Researcher: The target is the copper chaperone PCu(A)C from Sphingomonadaceae. The site is a stretch of beta strands and neighbouring loops, and the binder is a helical minibinder of 88 residues.

Target sequence: MGVAAMALASCSPPKELSVDGAWVRLGAVTGRPAAAYFTVHGGPTPATLISATTDVAIRSEMHETMDKGGMSTMTPLAKVEIPANTDVAFAPGGRHVMLFDMNSGIKPADRVTLTFAFADGTRIINNATVVAAGTPVGK

Starting binder: DIEERFFEGYKKLSEEEKVEMYKEAKGLEGPEISKEEILYIFMLFERYAESKDEGEQRRLVEEFKKIYRPLLKLPKGKEMKKILEKYL

The predicted pose of the binder on its target:
């Protein structure tokens, strides 16, 4: 009797495609781009992230940072593959989203909405916390 | 304009000079200019140097101006200007 109950207690629901941990770091002055960071949690099947956008910026671009030959370089990403059951981070020093022409009324501690669009037509909406320029990374 | 001259100057640099310029600019990272912004600026320089499309080159210079000109109002922006002028 007790052995079967232990086995059932270890089952979890299938992990679904999701996004969390979203935050936006502002540029130091009006007119400079902001950067968005987040983590995509892969669901049971592979997905492809096409864009991350917000209604408070006119344009966004996904980028990746790589170290090469004594300097770091940035490359535009048209899409990002999300393997099944895999976390894909957009973190400082790696992948990020540049947000251009942010509404000048957005201030630190505000929350803004990010929309994550996937190749299969799935859209995930998440709130991101806005932080000031120079806010320490990963803290 | 001076911004276009920075791009034409960068195009003529050796790989070693580009790395040196990057290291100097990277030293400015802080509250006034982020690592992401510094890398974005260098991506614009590289895209300009690779492009054969004058329209694309003009757009890249205009993108740079959106970062550079507000930055000049800050102490690190003046240091960035000195770095970029060194490589004209």
């Amino acid at each position: 009797m007790g052995v079967a109950a232990m086995a059932l207690a270890s089952c979890s629901p299938p992990k679904e495609l999701s996004v969390d941990g979203a935050w936006v770091r502002l540029g130091a002055v009006t007119g400079r781009p902001a950067a968005a960071y987040f983590t995509v949690h892969g669901g049971p099947t592979p997905a492809t992230l096409i864009s991350a956008t917000t209604d408070v910026a006119i344009r966004s671009e996904m980028h990746e940072t790589m170290d090469k030959g004594g300097m770091s370089t940035m490359t535009p990403l048209a899409k990002v593959e999300i393997p099944a059951n895999t976390d894909v981070a957009f973190a400082p020093g790696g992948r990020h989203v540049m947000l251009f022409d942010m509404n000048s009324g957005i201030k630190p501690a505000d929350r803004v909405t990010l929309t994550f669009a996937f190749a299969d037509g799935t859209r995930i909406i998440n709130n991101a916390t806005v932080v000031a320029a120079g806010t320490p990374v990963g803290k | 304009d001076i911004e276009e001259r920075f791009f034409e100057g960068y195009k003529k640099l050796s790989e070693e000079e580009k790395v040196e310029m990057y290291k100097e600019a990277k030293g400015l990272e802080g509250p006034e200019i982020s690592k992401e912004e510094i890398l974005y600026i260098f991506m614009l320089f590289e895209r300009y140097a690779e492009s054969k499309d004058e329209g694309e080159q003009r757009r890249l210079v205009e993108e740079f101006k959106k970062i550079y000109r507000p930055l000049l109002k800050l102490p690190k922006g003046k240091e960035m200007k000195k770095i970029l002028e060194k490589y004209l």

What does the site offer?

Modeller: The target's strands carry a largely nonpolar patch of His63, Met74, Met98 and Phe100, along with the charged Arg25, Arg59 and Glu61. One target loop presents Val29, Gly31, Arg32 and Pro33, and another presents Met71. The structures are computed, so every effect on binding is a prediction rather than a measurement. Each design is compared with the baseline, the best so far, and its replacements are kept only if it ranks better.

Researcher: What happens with E37Q and E63V?

Modeller: The binder's Glu37, on helix 3, forms a salt bridge with target Arg32, and its Glu63, on helix 4, forms another with target Arg59. The design ranks far worse, and the binder has no reliable placement. Removing both charge pairs is the likely cause, though their shares cannot be separated.

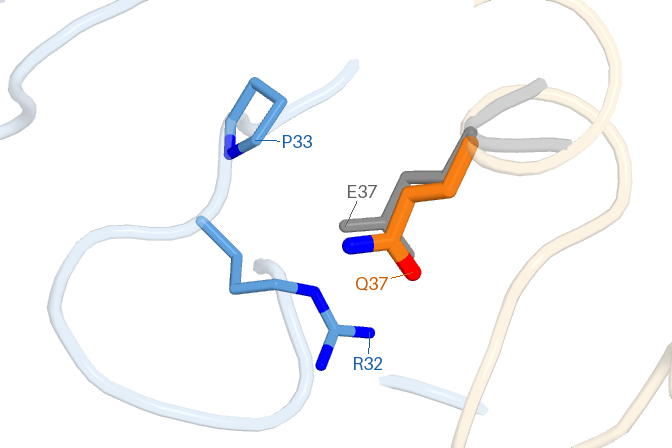
E37Q overlaid on the baseline pose near target Arg32 and Pro33, with the old side chain gray, the new one orange and target residues blue. In every panel, a dashed line is a polar contact in that particular model; the text follows the consensus of the predictions, so the two can differ.

Researcher: And L71D by itself?

Modeller: Binder Leu71, on helix 4, only grazes target Arg32. This replacement ranks worse. The aspartate finds no lasting partner, binder Pro70 loses touch with Arg32, and binder Tyr22 loses its hydrogen bond to the backbone of target Ser72. The leucine may support the binder's own packing in a way a charged group cannot.

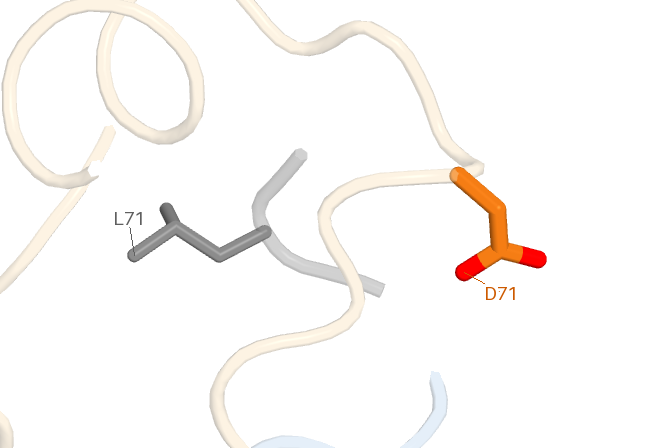
L71D, with the earlier binder overlaid on the new pose and no target residue near enough to draw.

Researcher: What about E37Q paired with K35V?

Modeller: Binder Lys35, on helix 3, lightly touches target Ser72 and Gly93, while Glu37 has its bridge to target Arg32. The pair ranks far worse. Gln37 instead hydrogen-bonds to the backbone of target Ala28, Val35 brushes target Arg25, and several other contacts shift. A neutral amide probably cannot stand in for the charge pair, although K35V may contribute.

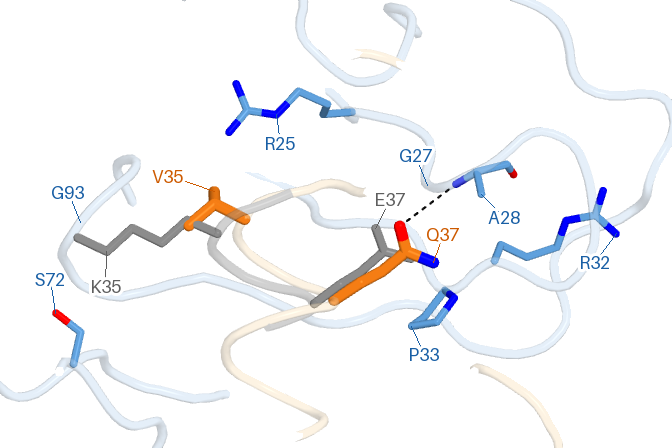
E37Q and K35V, with target residues including Arg25, Ala28, Arg32 and Ser72.

Researcher: How do R47F and E63R fare?

Modeller: Binder Arg47, on helix 3, has no consistent target contact, and Glu63 pairs with target Arg59. Together the replacements rank worse. Phe47 rests on target Pro76, and Arg63 bridges to target Glu61 but also sits near Arg59. Repulsion between the two arginines may outweigh the added contacts.

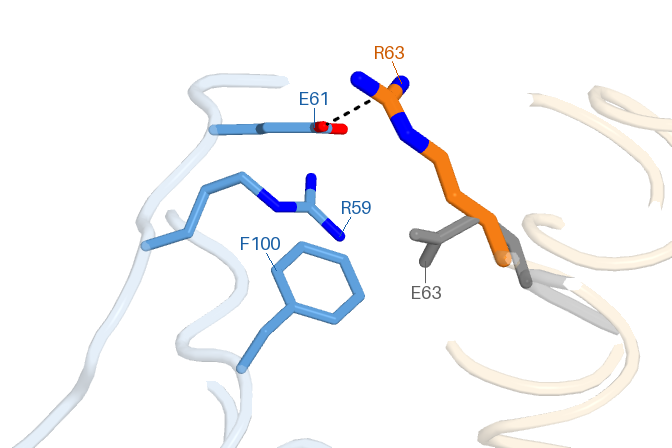
E63R beside target Arg59, Glu61 and Phe100.

Researcher: What do E32K and E37R do?

Modeller: Both binder glutamates engage target Arg32: Glu32, in a loop, through a backbone hydrogen bond, and Glu37 through its charge. The result ranks far worse, with no dependable bound arrangement. Two positive side chains facing an arginine would be expected to repel it.

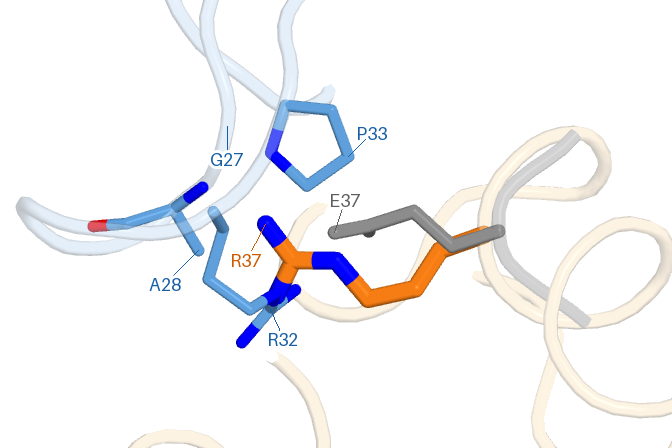
E37R overlaid on the baseline pose, with target Gly27, Ala28, Arg32 and Pro33.

Researcher: And M43F with P70A?

Modeller: Binder Met43, on helix 3, lies against target His63, Met74, Thr75 and Pro76, and Pro70, on helix 4, against target Arg32. The ranking is essentially unchanged. Phe43 keeps those partners except Thr75, and Ala70 adds target Gly31. Elsewhere, binder Phe42 gains target Met71, while binder Tyr40 loses His63. Gains and losses may cancel, and neither replacement is kept.

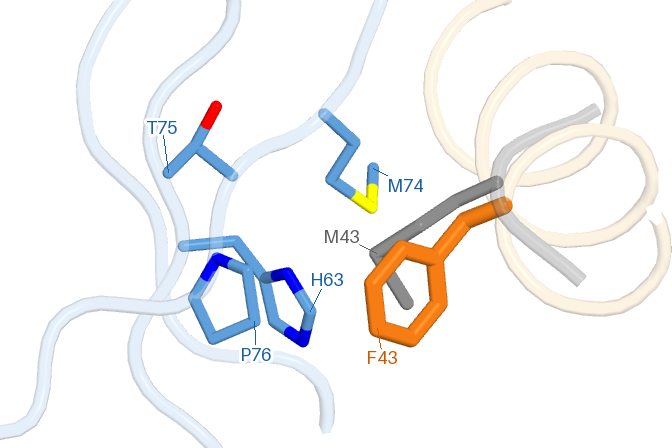
M43F with target His63, Met74, Thr75 and Pro76.

Researcher: What about M43P with L71H?

Modeller: These replace the binder's methionine on the target strands and its leucine at the edge of target Arg32. This design ranks far worse and cannot be placed with confidence. Proline lacks the backbone amide hydrogen that a helix uses, so it may distort helix 3, but the histidine's effect is not isolated.

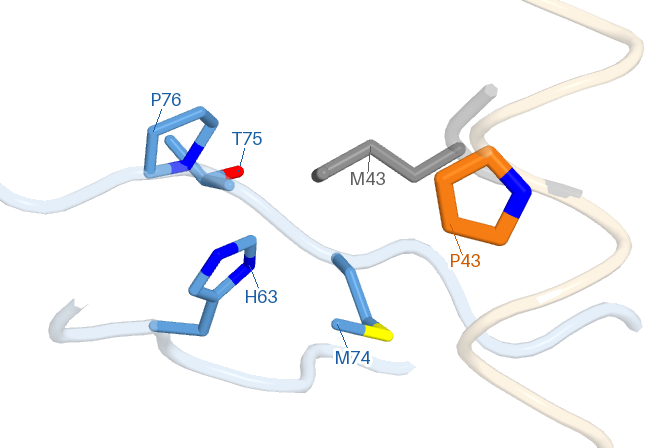
M43P with target His63, Met74, Thr75 and Pro76.

Researcher: How about I33M and Y40Q?

Modeller: The binder's loop residue Ile33 skims target Arg32, whereas its Tyr40, on helix 3, nestles among target His63, Met74, Met98 and Phe100. The combination ranks far worse, and no convincing complex emerges. The likelier cause is that glutamine, smaller and polar, cannot cover that patch as an aromatic ring does.

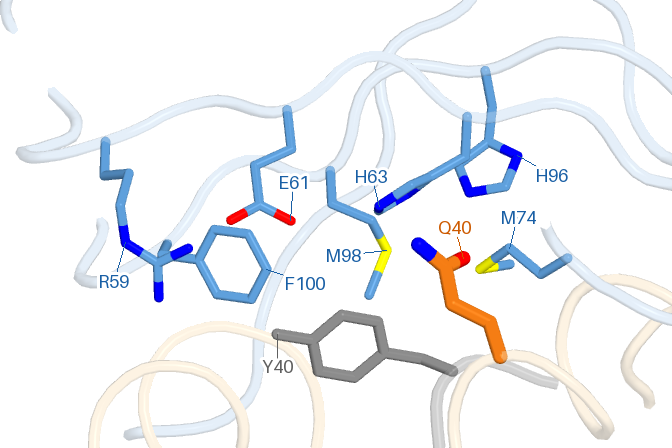
Y40Q overlaid on the baseline pose, with target residues including His63, Met74, Met98 and Phe100.

Researcher: What comes of E32G with E37D?

Modeller: These again alter the binder's backbone bond site and salt bridge site at target Arg32. The design ranks far worse. Both interactions survive, so they do not explain the drop, though contacts rearrange around target Met71 and Ser72. Glycine may loosen the loop, or the shorter aspartate may force the binder to shift.

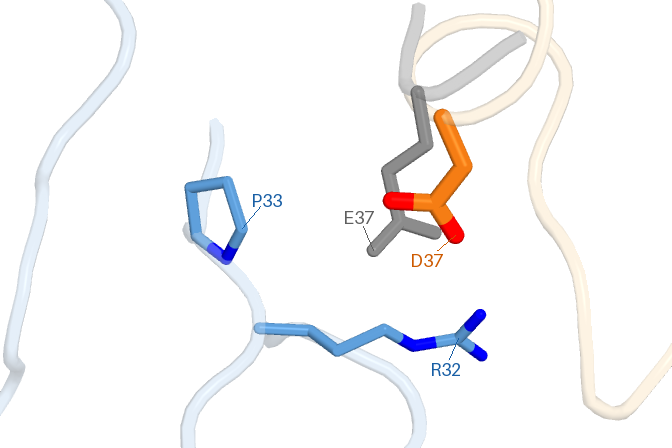
E37D beside target Arg32 and Pro33.

Researcher: And Y40R with M43G?

Modeller: Binder Tyr40 and Met43 sit a helical turn apart and share target His63 and Met74. Replacing both ranks far worse, leaving the binder's position uncertain. Arginine brings a charge to a mostly nonpolar surface, while glycine removes a side chain and favors helices poorly, so either could be responsible.

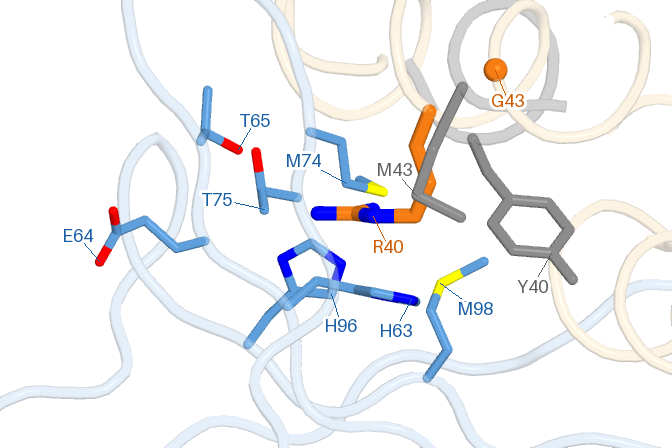
Y40R and M43G overlaid on the baseline pose, with target residues including His63, Met74 and Met98.

Researcher: What about V19L and P31E?

Modeller: Binder Val19, on helix 2, touches target Gly70 and Met71, and its loop residue Pro31 just reaches target Ala28, Ala133 and Gly134. This one ranks about level, so the starting design remains the baseline. Leu19 keeps only Met71, and Glu31 settles against Gly134. These positions seem tolerant, unless opposite effects offset each other.

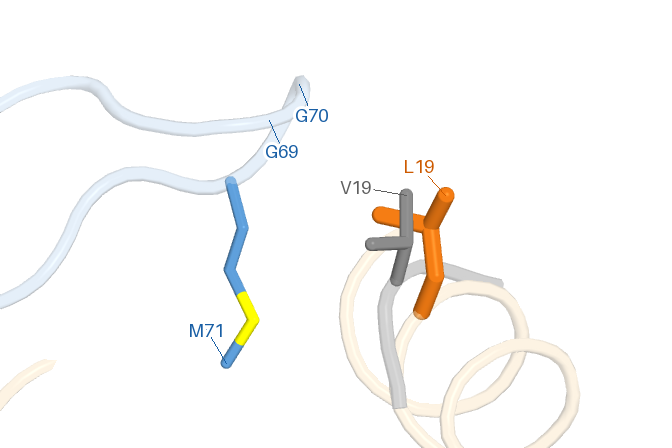
V19L beside target Gly69, Gly70 and Met71.

Researcher: How do V19R and P70E fare?

Modeller: Binder Val19 meets target Gly70 and Met71, and binder Pro70 meets target Arg32. The design ranks better and becomes the baseline, carrying both replacements forward. Arg19 lies against Met71, and Glu70 against target Gly31 and Arg32, without a salt bridge. Fuller coverage of that loop, or a helix 4 freed of proline, may help, but neither replacement can take the credit alone.

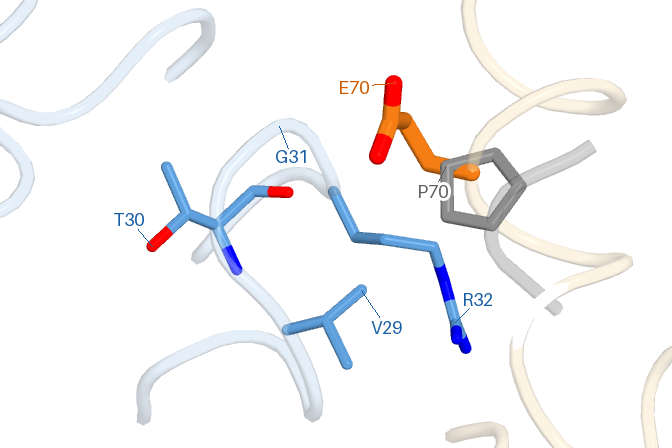
P70E with target Val29, Thr30, Gly31 and Arg32.

Researcher: What does M43Y do on that baseline?

Modeller: Here binder Met43 touches target His63, Met74 and Thr75. Tyrosine ranks worse. It keeps His63 and reaches target Pro76 but gives up Met74 and Thr75, and binder Tyr40 loses His63. Since the phenylalanine design held level, a ring may be tolerable, with the added hydroxyl making the fit awkward, though that design also carried P70A.

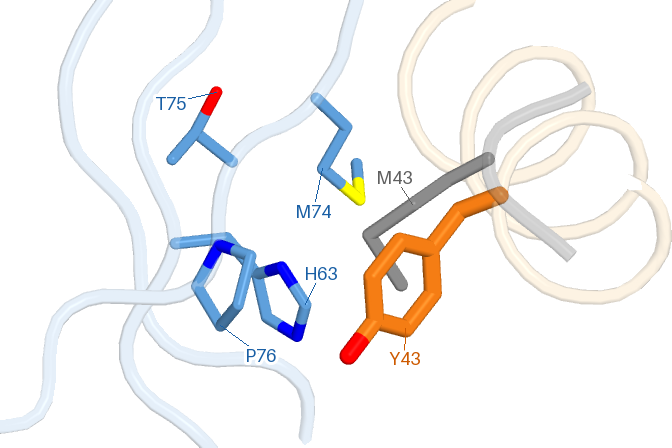
M43Y with target His63, Met74, Thr75 and Pro76.

Researcher: And E70L alone?

Modeller: Binder Glu70 rests on target Gly31 and Arg32. With leucine the design ranks better, so the baseline now carries Arg19 and Leu70. Leucine keeps both contacts and adds target Val29. A branched hydrocarbon plausibly suits that valine and the nonpolar stem of Arg32 better than a carboxylate does.

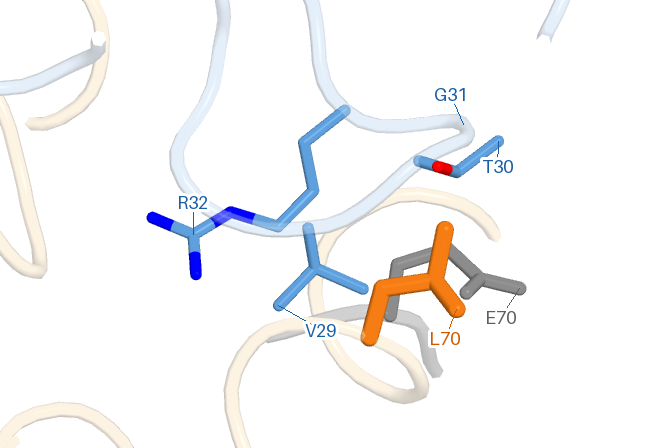
E70L with target Val29, Thr30, Gly31 and Arg32.

Researcher: What happens with I33L and L70P?

Modeller: Binder Ile33 has only a glancing contact with target Arg32, while Leu70 spans target Val29, Gly31 and Arg32. The pair ranks far worse. Leu33 touches as lightly as isoleucine, but Pro70 retains only Arg32. That points to lost packing at position 70, without ruling out a cost from I33L.

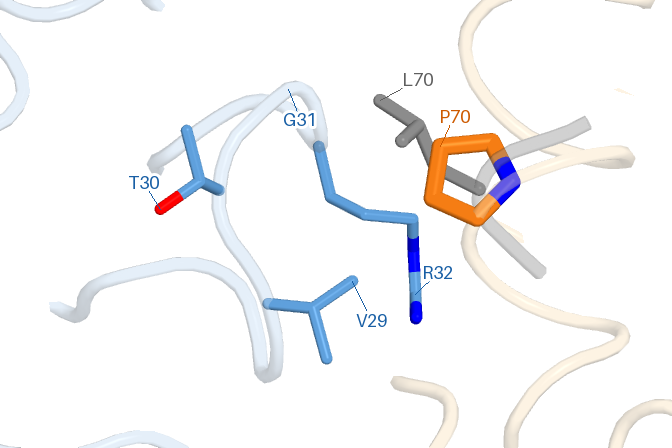
L70P with target Val29, Thr30, Gly31 and Arg32.

Researcher: What about E37I by itself?

Modeller: In this baseline, binder Glu37 bridges to target Arg32 and also leans on target Pro33. Isoleucine ranks far worse. The Pro33 contact remains, but the salt bridge is gone. As a lone replacement, this is the clearest sign that the charge pair matters for predicted binding.

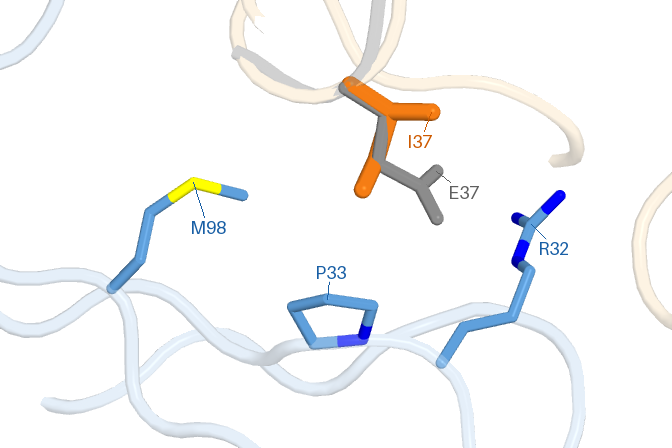
E37I near target Arg32, Pro33 and Met98.

Researcher: And M43Y combined with L70P?

Modeller: Binder Met43 covers target His63, Met74 and Thr75, and Leu70 covers the target loop around Gly31. Together these replacements rank far worse. Tyr43 trades Thr75 for target Pro76, Pro70 loses Gly31, and binder Glu37 slips off target Pro33. Each replacement appears in another design that ranks below its baseline, so their costs may add.

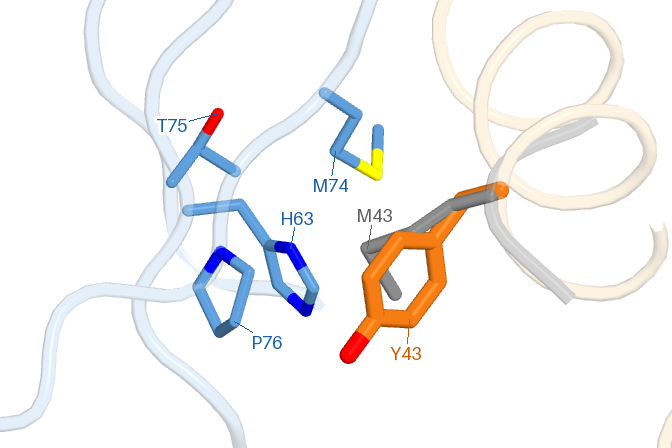
M43Y beside target His63, Met74, Thr75 and Pro76.

Researcher: How does E36D fare with L70P?

Modeller: Binder Glu36, on helix 3, has a salt bridge to target Arg25, a hydrogen bond to target Tyr37 and contact with target His96, while Leu70 sits on the target loop. The design ranks far worse. Asp36 keeps Tyr37 and His96 but loses the bridge, probably for lack of reach, and Pro70 misses target Val29. The other L70P designs also fall steeply, so the aspartate's own cost is unclear.

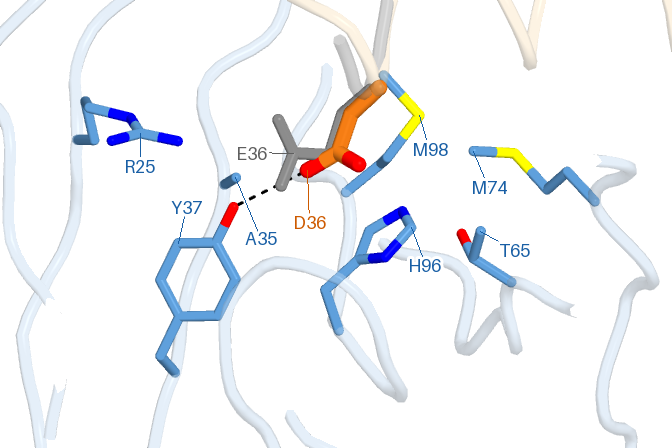
E36D with target residues including Arg25, Tyr37 and His96.

Researcher: What do E37T and L39A do?

Modeller: Binder Glu37 holds target Arg32 and Pro33, and Leu39, also on helix 3, fits against target Thr65, Ser72 and Met74. This combination ranks far worse. Thr37 scarcely reaches its former partners, Ala39 keeps only Ser72, and binder Lys35 ends up near the like-charged target Arg25. Losing both a salt bridge and nonpolar bulk probably unsettles the interface.

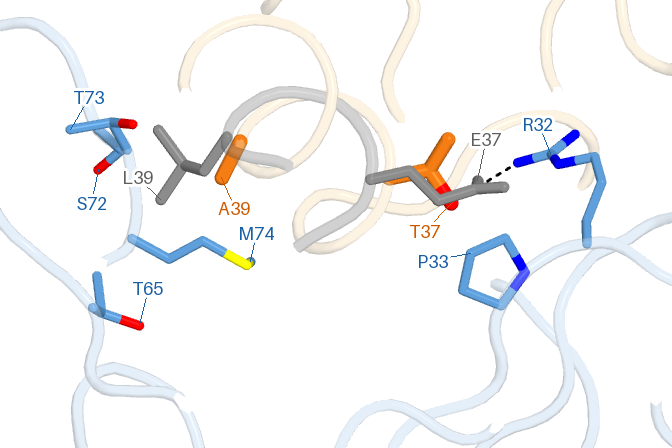
L39A and E37T with target residues including Arg32, Pro33, Thr65, Ser72 and Met74.

Researcher: Which design is best overall?

Modeller: The one that differs from the start by V19R and P70L, the leucine arriving by way of glutamate. It ranks far better than the starting design, and its interface is predicted with confidence.

Final binder: DIEERFFEGYKKLSEEEKREMYKEAKGLEGPEISKEEILYIFMLFERYAESKDEGEQRRLVEEFKKIYRLLLKLPKGKEMKKILEKYL

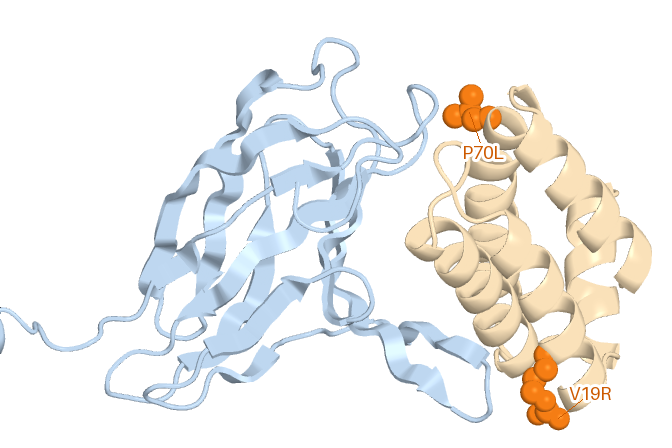
The whole final complex, with the target pale blue, the binder pale orange and side chains that differ from the start as orange spheres.

Researcher: So what does this target want from a binder?

Modeller: The predictions favor a helix 3 that combines acidic and nonpolar side chains. Binder Glu37 pairs with target Arg32, and every design that replaces it ranks far worse. Binder Glu36 pairs with target Arg25, and Leu39, Tyr40 and Met43 cover the patch around target Met74, suggesting aliphatic bulk, an aromatic ring and a flexible nonpolar chain respectively. The evidence at positions 36, 39 and 40 comes only from paired replacements.

On helix 4, the predictions favor leucine at 70 against target Val29, Gly31 and Arg32, leucine over aspartate at 71 and, less certainly, glutamate at 63 opposite target Arg59. Binder position 19 appears permissive, and arginine's own benefit there is unproven. They disfavor positive charges facing the target's arginines, neutral or shortened replacements for the helix 3 glutamates, small or strongly polar residues over the nonpolar patch, tyrosine at 43, and proline at 43 or 70.